# Side-chain substitutions in a minibinder against an MRG domain-containing protein

The target is an MRG domain-containing protein from the flowering plant group Pentapetalae, and the sequence used here may be a single domain of it.

Target sequence: MHLGKLVLLPRSPTVDGLLSQYSDYRLQKDGMISDSLREILSGLQRYFDKALYALLLYKNEREQYQEVITGVTYPSFVYGAEHLLRLFVKLPEMLRHANIEEETVTVLRQELQDFLRFLLKNQTSFFSSTYVDAKGSSAC

The site is mostly helical, with a hydrophobic center and charged edges. The starting binder has 68 residues and meets it mainly through its third and fourth helices.

Starting binder: MKEEFFKYIKELLENSDDLEEIAKKIKEKYKEYFEKGELEEIIEEELEKKPSPEVLLYIMLYMMIFFQ

A model of the two together, with the target as the first chain:
């Protein structure tokens, strides 16, 4: 059961923003962005956009979603790391159904682990303690 | 049950820095829970309360269990 709290939207950074920061970090560190990393990050963002409403939102968050998502805005341009982590919790089960080749699994494992390490290292930048109640009130 | 799971992880982390070894031990002890999706539910409930470095580490270990 939730505590009835909602994150303040749009997040700073958004999922799009933090993926861009990670891409910049990897470019700086490695001197290039591999095709596999580029495809993994793009797929992660697209899957996040498709999955958010149906799989990642709690029931008390759906009204907030309808207020901020107007049909021309993708979830990854509004939501942040808090909701992105919910995708990572669900990924193993979703990937179990995909019959993924072992070589692809190896690359995916390493790249996703490196991304999660980046989030952990920079957690103060990506996670907020700012919340509003489900009815939208907060102590100012 | 959830308290026992997280207590076990904390004990493993206190005794080792090898996350792959830790993930293997968790998978062996909780194999049936993992196969039924119950570990996902437990971690999701903690994430719902508040994202934290501890929950990020749990997610990382969970991903390592899956990819083994």
């Amino acid at each position: 059961m939730h505590l009835g709290k909602l994150v303040l939207l749009p997040r700073s950074p958004t999922v799009d923003g933090l993926l861009s920061q990670y891409s910049d970090y990897r470019l700086q560190k490695d001197g290039m962005i591999s095709d596999s990393l580029r495809e993994i990050l793009s797929g992660l963002q697209r899957y996040f956009d498709k999955a958010l409403y149906a799989l990642l939102l709690y029931k008390n968050e759906r009204e907030q979603y309808q207020e901020v998502i107007t049909g021309v805005t993708y979830p990854s341009f509004v939501y942040g790391a808090e909701h992105l982590l919910r995708l990572f919790v669900k990924l193993p089960e979703m990937l179990r159904h995909a019959n993924i080749e072992e070589e692809t699994v190896t690359v995916l494992r390493q790249e996703l682990q490196d991304f999660l390490r980046f989030l952990l290292k920079n957690q103060t930048s990506f996670f907020s303690s700012t919340y509003v109640d489900a009815k939208g009130s907060s102590a100012c | 049950m959830k308290e026992e799971f997280f207590k076990y992880i904390k004990e493993l982390l206190e005794n080792s820095d090898d996350l792959e070894e830790i993930a293997k031990k968790i998978k062996e002890k909780y194999k049936e829970y993992f196969e039924k999706g119950e570990l996902e539910e437990i971690i999701e409930e903690e994430l719902e309360k508040k994202p934290s470095p501890e929950v990020l580490l749990y997610i990382m270990l969970y991903m390592m269990i899956f990819f083994q």

Binder helix 4 lies along target residues L85, F88, V89, P92, L112, L116 and L120, while glutamates on helix 3 pair with target K90. All structures and effects on binding are computed by a model rather than measured. Each variant is made from, and compared with, the parent sequence, meaning the best design so far.

Variant 1. E40W replaces a helix 3 glutamate that touches target V89 and forms a salt bridge with K90, and P51R replaces a loop proline resting on target E82 and F127. As a result, predicted affinity decreases sharply. The model cannot place the binder reliably. Losing either the charge pair or the proline's rigidity could be responsible.

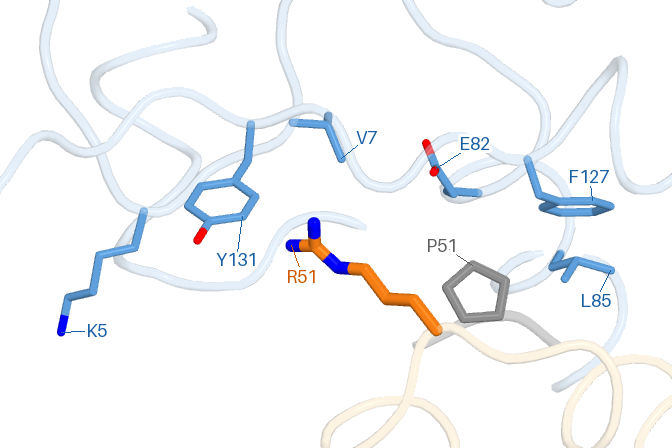
P51R near target E82 and F127, with the old side chain gray, the new one orange and target residues blue. The close-ups each come from a single predicted structure, whose polar contacts are dashed; the text counts only contacts that most of the models share.

Variant 2. M64L changes a helix 4 methionine that lies against target Q113. Relative to the parent sequence, this variant is predicted to bind about the same. Leucine keeps the contact, suggesting that either hydrophobic side chain serves in this pose. The substitution is not kept.

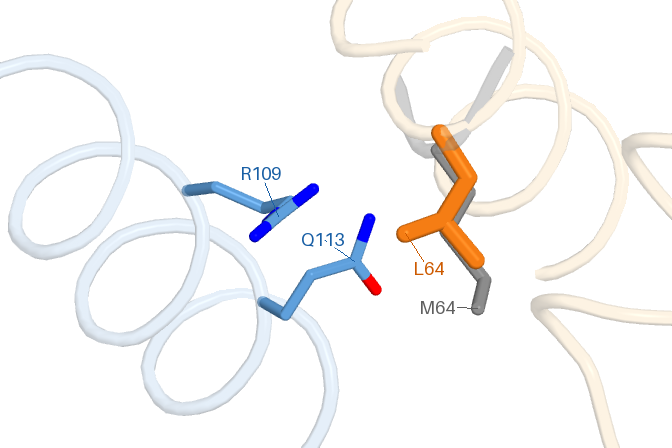
M64L beside target R109 and Q113.

Variant 3. E44A changes a helix 3 salt-bridge partner of target K90, and F67L changes a helix 4 ring set among target L95, V105, L108, R109 and L112. The computed outcome for engagement of the target is a loss. No dependable pose emerges, and the effects of the missing charge and the smaller hydrophobic group cannot be separated.

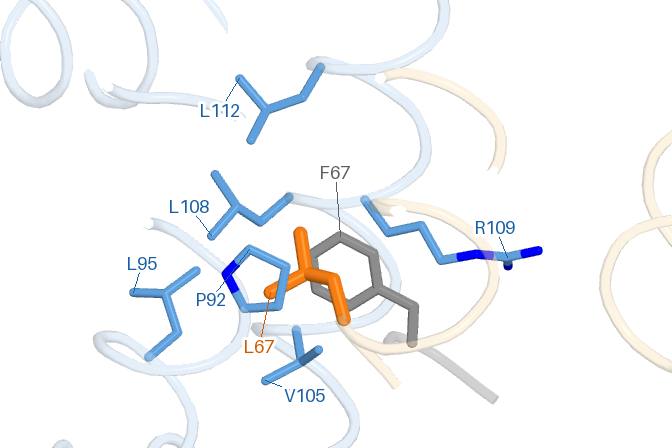
F67L among target L95, V105, L108 and L112.

Variant 4. F67S alone puts a small polar residue in place of that same ring. This substitution is expected to lower affinity for the target. The binder's placement is uncertain, but serine probably leaves the hydrophobic patch uncovered.

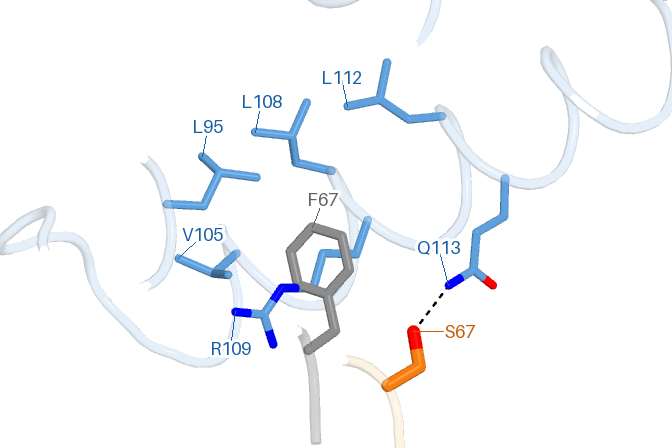
F67S near target L95, L108 and L112.

Variant 5. L47W enlarges a helix 3 leucine that contacts target L85 and R86, while P51K replaces the proline beside target E82 and F127. Under these substitutions, predicted affinity goes down steeply. The complex is poorly defined. Tryptophan may be too bulky, or the loop may need its proline, which variant 1 also removes.

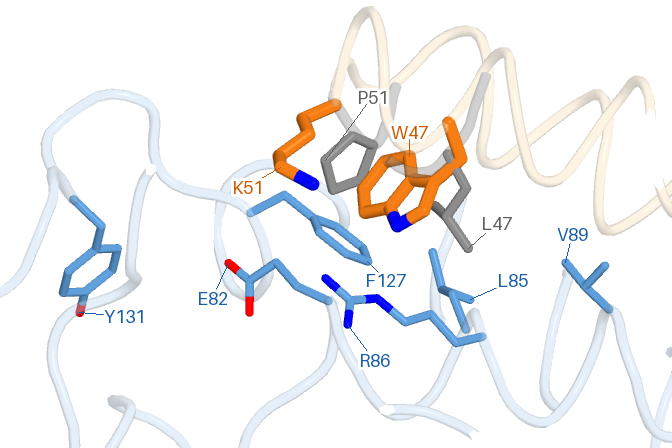
L47W and P51K with target E82, L85, R86 and F127.

Variant 6. Consider Y62L with F67D, replacing helix 4 rings that cover target V89 and P92 and the patch around target L112, respectively. Modelled affinity is greatly lowered, and no clear binding mode remains. Burying aspartate among hydrophobic residues is likely to be costly, and losing the tyrosine may add to that.

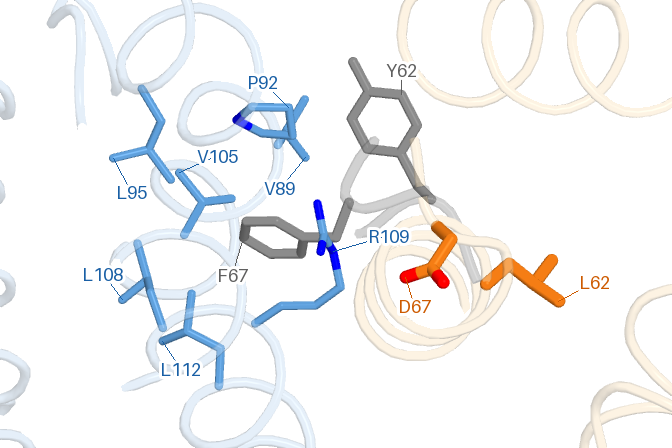
Y62L and F67D with target V89, P92, L95 and L112.

Variant 7. E41K reverses a helix 3 charge that has no stable target contact, and P53K replaces a helix 4 proline touching target Q123. As a result, predicted affinity increases. Binder K53 lies against target L120, while K41 still has no regular partner. The lysine's long hydrocarbon stem may suit the leucine, or the less negative binder may suit the site's basic edges. Both substitutions enter the parent sequence.

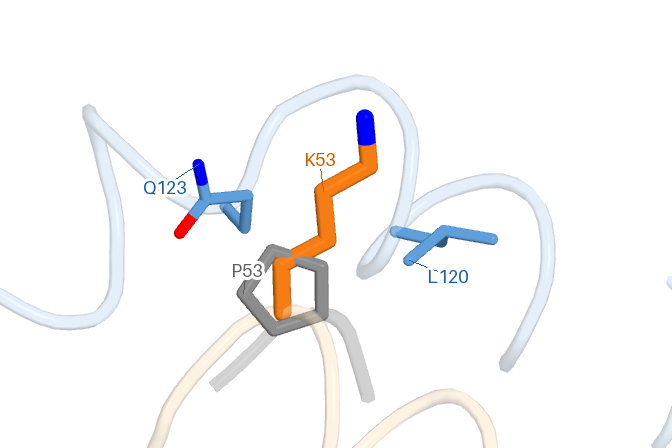
P53K beside target L120 and Q123.

Variant 8. K50Y changes a loop lysine with no lasting target contact, and L57E changes a helix 4 leucine that grazes target L120. Relative to the parent sequence, the pair is predicted to bind worse. Binder Y50 finds no steady partner, E57 meets target L120, and the K53 backbone gains a hydrogen bond to target Q123. These contacts do not explain the decline.

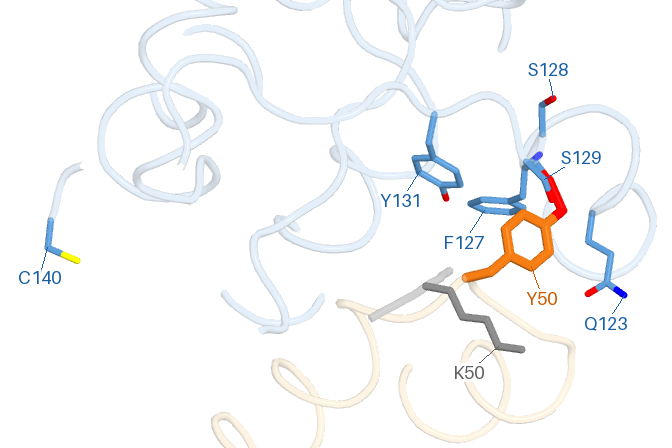
K50Y with target F127, S129 and Y131.

Variant 9. L57E now comes alone, at the leucine that brushes target L120. The computed outcome for engagement is a loss. Glutamate rests on that residue, but binder E40, L56 and I59 lose their contacts with target K90, L119 and V89, respectively. The substitution seems to unsettle this pose and could be enough to account for variant 8.

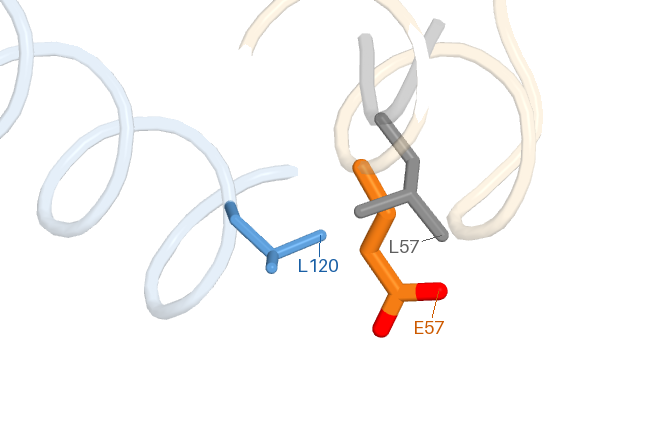
L57E next to target L120.

Variant 10. L47F and E48N alter neighbors on helix 3, the leucine touching target L85 and R86 and the glutamate touching target Y58. Together they are expected to lower affinity substantially. The model settles on no reliable arrangement. As in variant 5, a ring may fit poorly at position 47, though neither variant tests it alone.

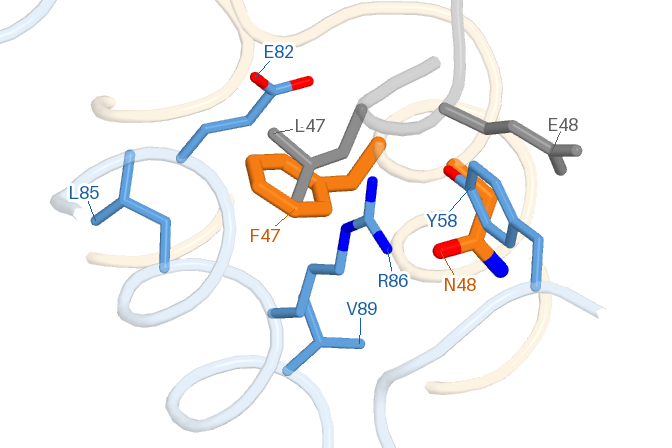
L47F and E48N with target Y58, L85 and R86.

Variant 11. E48D shortens the glutamate against target Y58, and F66L removes a helix 4 ring lying across target P92, L95 and R96. Under this pair, predicted affinity goes down markedly, and the pose becomes uncertain. Both substitutions keep the general chemistry, which suggests that reach or shape matters for at least one.

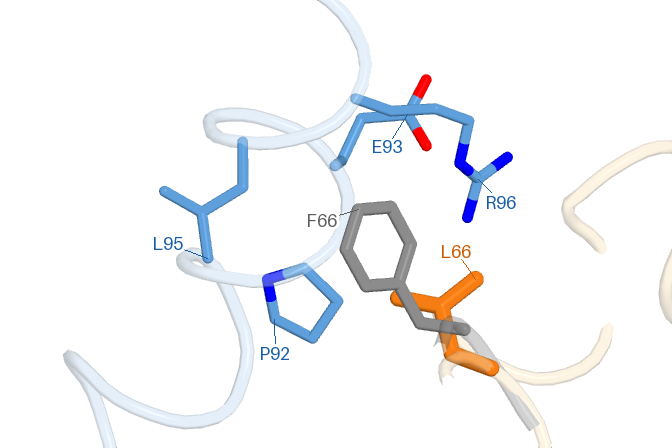
F66L near target P92, L95 and R96.

Variant 12. Consider F34P, at a helix 2 residue that only skims target R96. Modelled affinity is lowered. Proline makes no consistent contact. New polar links appear, including a salt bridge from binder K36 to target E93, but binder I43 leaves target V89 and binder F66 leaves target P92 and R96. Proline probably distorts the helix, costing more in packing than those links return.

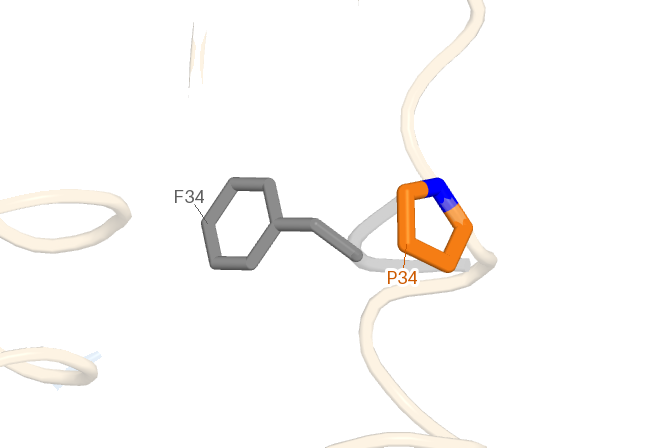
F34P, with the old binder laid onto the new pose and no target residue close enough to draw.

Variant 13. F67Y adds a hydroxyl to the ring that contacts target L95, V105, R109 and L112. The predicted outcome for engagement is a large loss, with no trustworthy pose. The hydroxyl may lack room or a hydrogen-bond partner. Together with the serine result, this points to a patch that selects for both size and nonpolar character.

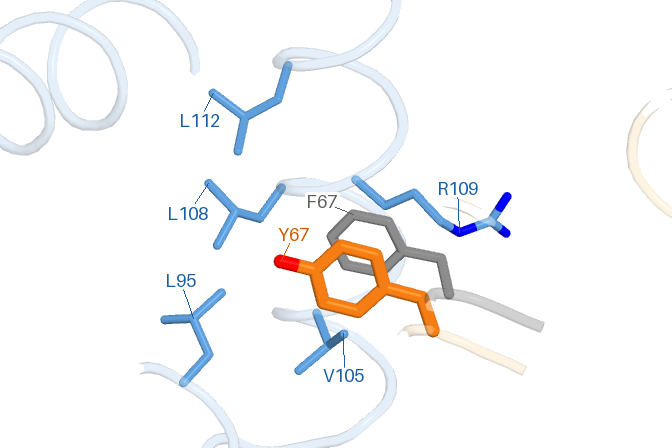
F67Y among target L95, V105, R109 and L112.

Variant 14. M63F replaces a helix 4 methionine against target L91 and P92. It is expected to leave affinity roughly intact. The ring reaches target P92, L112, Q113 and L116, but binder E40 loses its salt bridge to target K90 and sits near the like charge of E93. These effects may cancel, and the parent sequence keeps methionine.

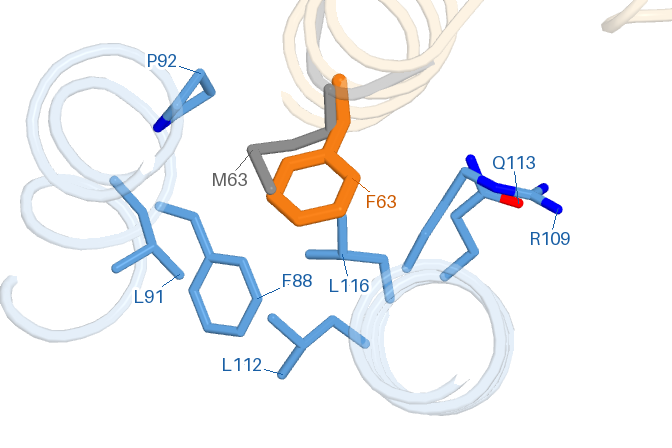
M63F with target P92, L112, Q113 and L116.

Variant 15. K50Y in the loop is paired with I65A in helix 4, and neither old residue has a stable target contact. Under these substitutions, predicted affinity goes up strongly. The pose shifts, and binder Y50 nestles against target K5, Y58 and Y131, hydrogen bonding to N60, E61 and the K5 backbone. Binder L19 reaches target L120 and binder E20 pairs with target R117, although binder K27 nears the like charge of target R109. Binder E40, P51 and K53 give up their contacts with target K90, F127 and L120, respectively. Tyrosine plausibly anchors the new pose through both ring and hydroxyl. It makes no such contacts in variant 8, however, so I65A may help permit the shift. Both substitutions are carried forward.

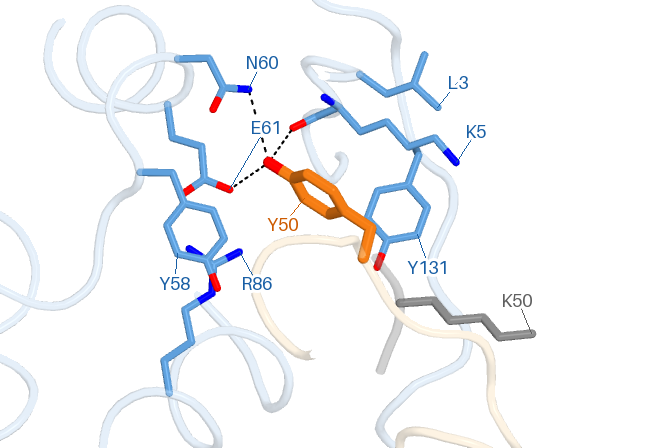
K50Y with target K5, Y58, N60, E61 and Y131.

Variant 16. Consider M64L again, now that the methionine spans target Q113, L116, R117 and L120. Modelled affinity is sharply lowered. Leucine retains only target R117, and binder L47 loses a backbone hydrogen bond to target Y58. The shifted pose appears to need methionine's length and flexibility, which matter little in variant 2.

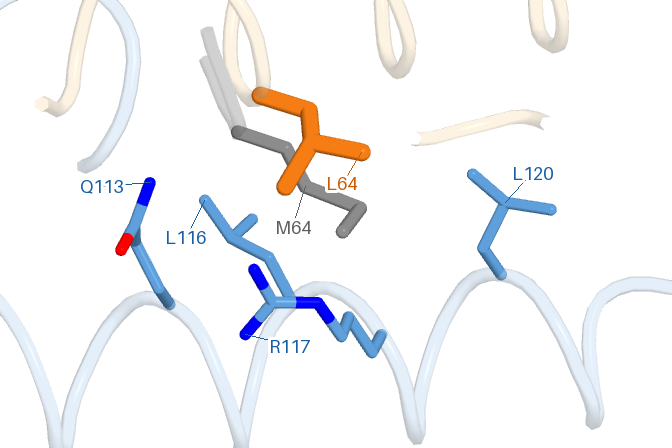
M64L with target Q113, L116, R117 and L120.

Variant 17. E48L replaces a glutamate that leans on target Y58 and makes a backbone hydrogen bond to it. As a result, predicted affinity decreases greatly. Leucine keeps the packing without the hydrogen bond. Binder Y50 loses its bond to target K5 and its contact with Y58, and binder L47 parts from target V89. Glutamate may therefore help position the adjoining loop.

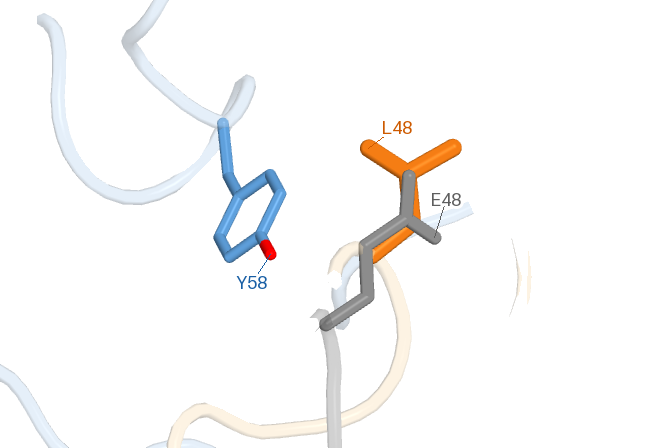
E48L beside target Y58.

Variant 18. Y50N replaces the tyrosine held among target K5, Y58 and Y131, and Q68D changes the terminal residue, which makes a backbone hydrogen bond to target R109. Relative to the parent sequence, this variant is predicted to bind far worse. Binder N50 touches only target Y131, while binder D68 gains a salt bridge to target R109 and binder E40 loses one to target R96. The new charge pair probably cannot replace the tyrosine's network, though the substitutions are not tested separately.

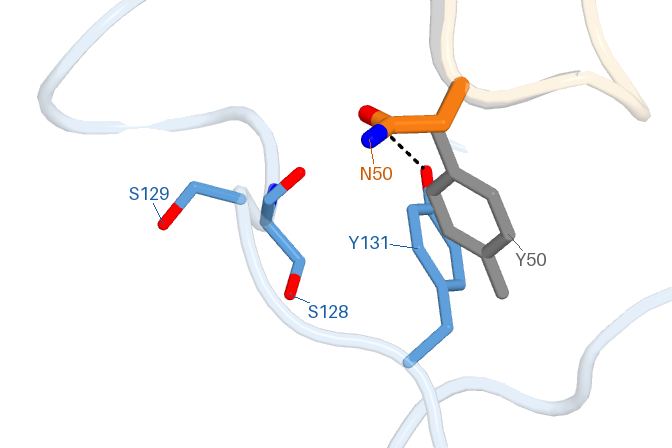
Y50N near target S129 and Y131, with the old binder laid onto the new pose.

Variant 19. L57E returns, at a leucine that now sits against target L120. The computed outcome for engagement is an improvement, and the substitution is kept. Glutamate touches the same residue, so the contacts offer no clear reason. Given variants 8 and 9, the benefit seems to depend on the shifted pose, perhaps through attraction to basic target residues such as R117 and K121.

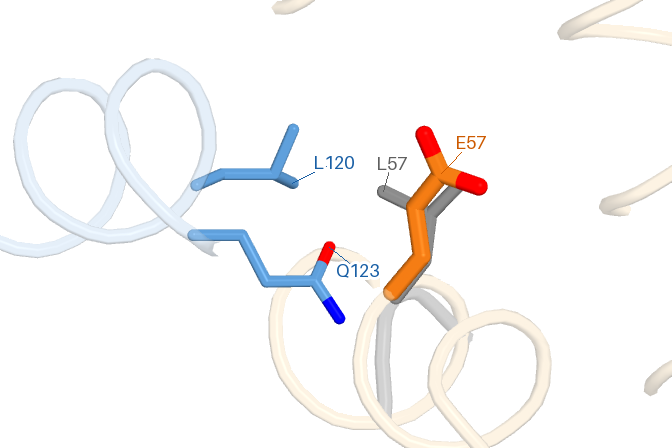
L57E with target L120 and Q123.

The best design is variant 19, which carries E41K, K50Y, P53K, L57E and I65A. It is predicted to bind far better than the starting binder, and its interface is modelled with confidence.

Final binder: MKEEFFKYIKELLENSDDLEEIAKKIKEKYKEYFEKGELEKIIEEELEKYPSKEVLEYIMLYMMAFFQ

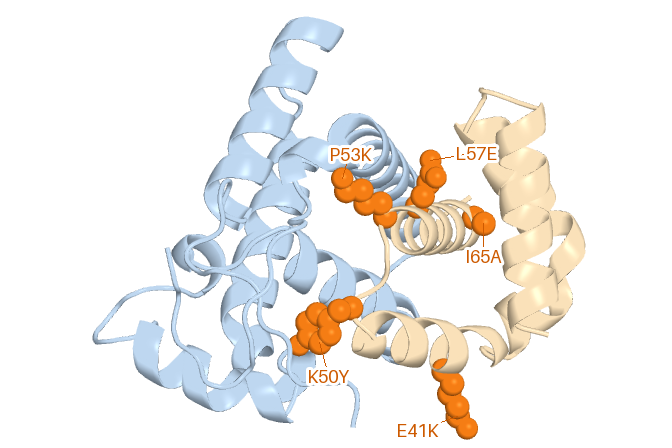
The final complex, with the target pale blue, the binder pale orange and side chains that differ from the start shown as orange spheres.

Against this target, the predictions favor a hydrophobic binder face, built from L47, M60, M63, M64 and F67, covering the target helices from L85 to L120. Position 67 does best as phenylalanine, position 64 prefers methionine in the final pose, and position 63 accepts either in the earlier pose. At the edge, they favor a tyrosine at 50 that can both pack and hydrogen bond, introduced with alanine at 65 and apparently supported by glutamate at 48. Binder glutamates 20, 40 and 44 complement target R117, R96 and K90. Lysines at 41 and 53 are favored as a pair, and glutamate at 57 only after the pose shifts.

The predictions argue against polar side chains at 67, leucine at 48 and proline within helix 2 at 34. On the weaker evidence of paired substitutions, they also discourage aromatic rings at 47, basic residues in place of P51, and leucine at 62 or 66.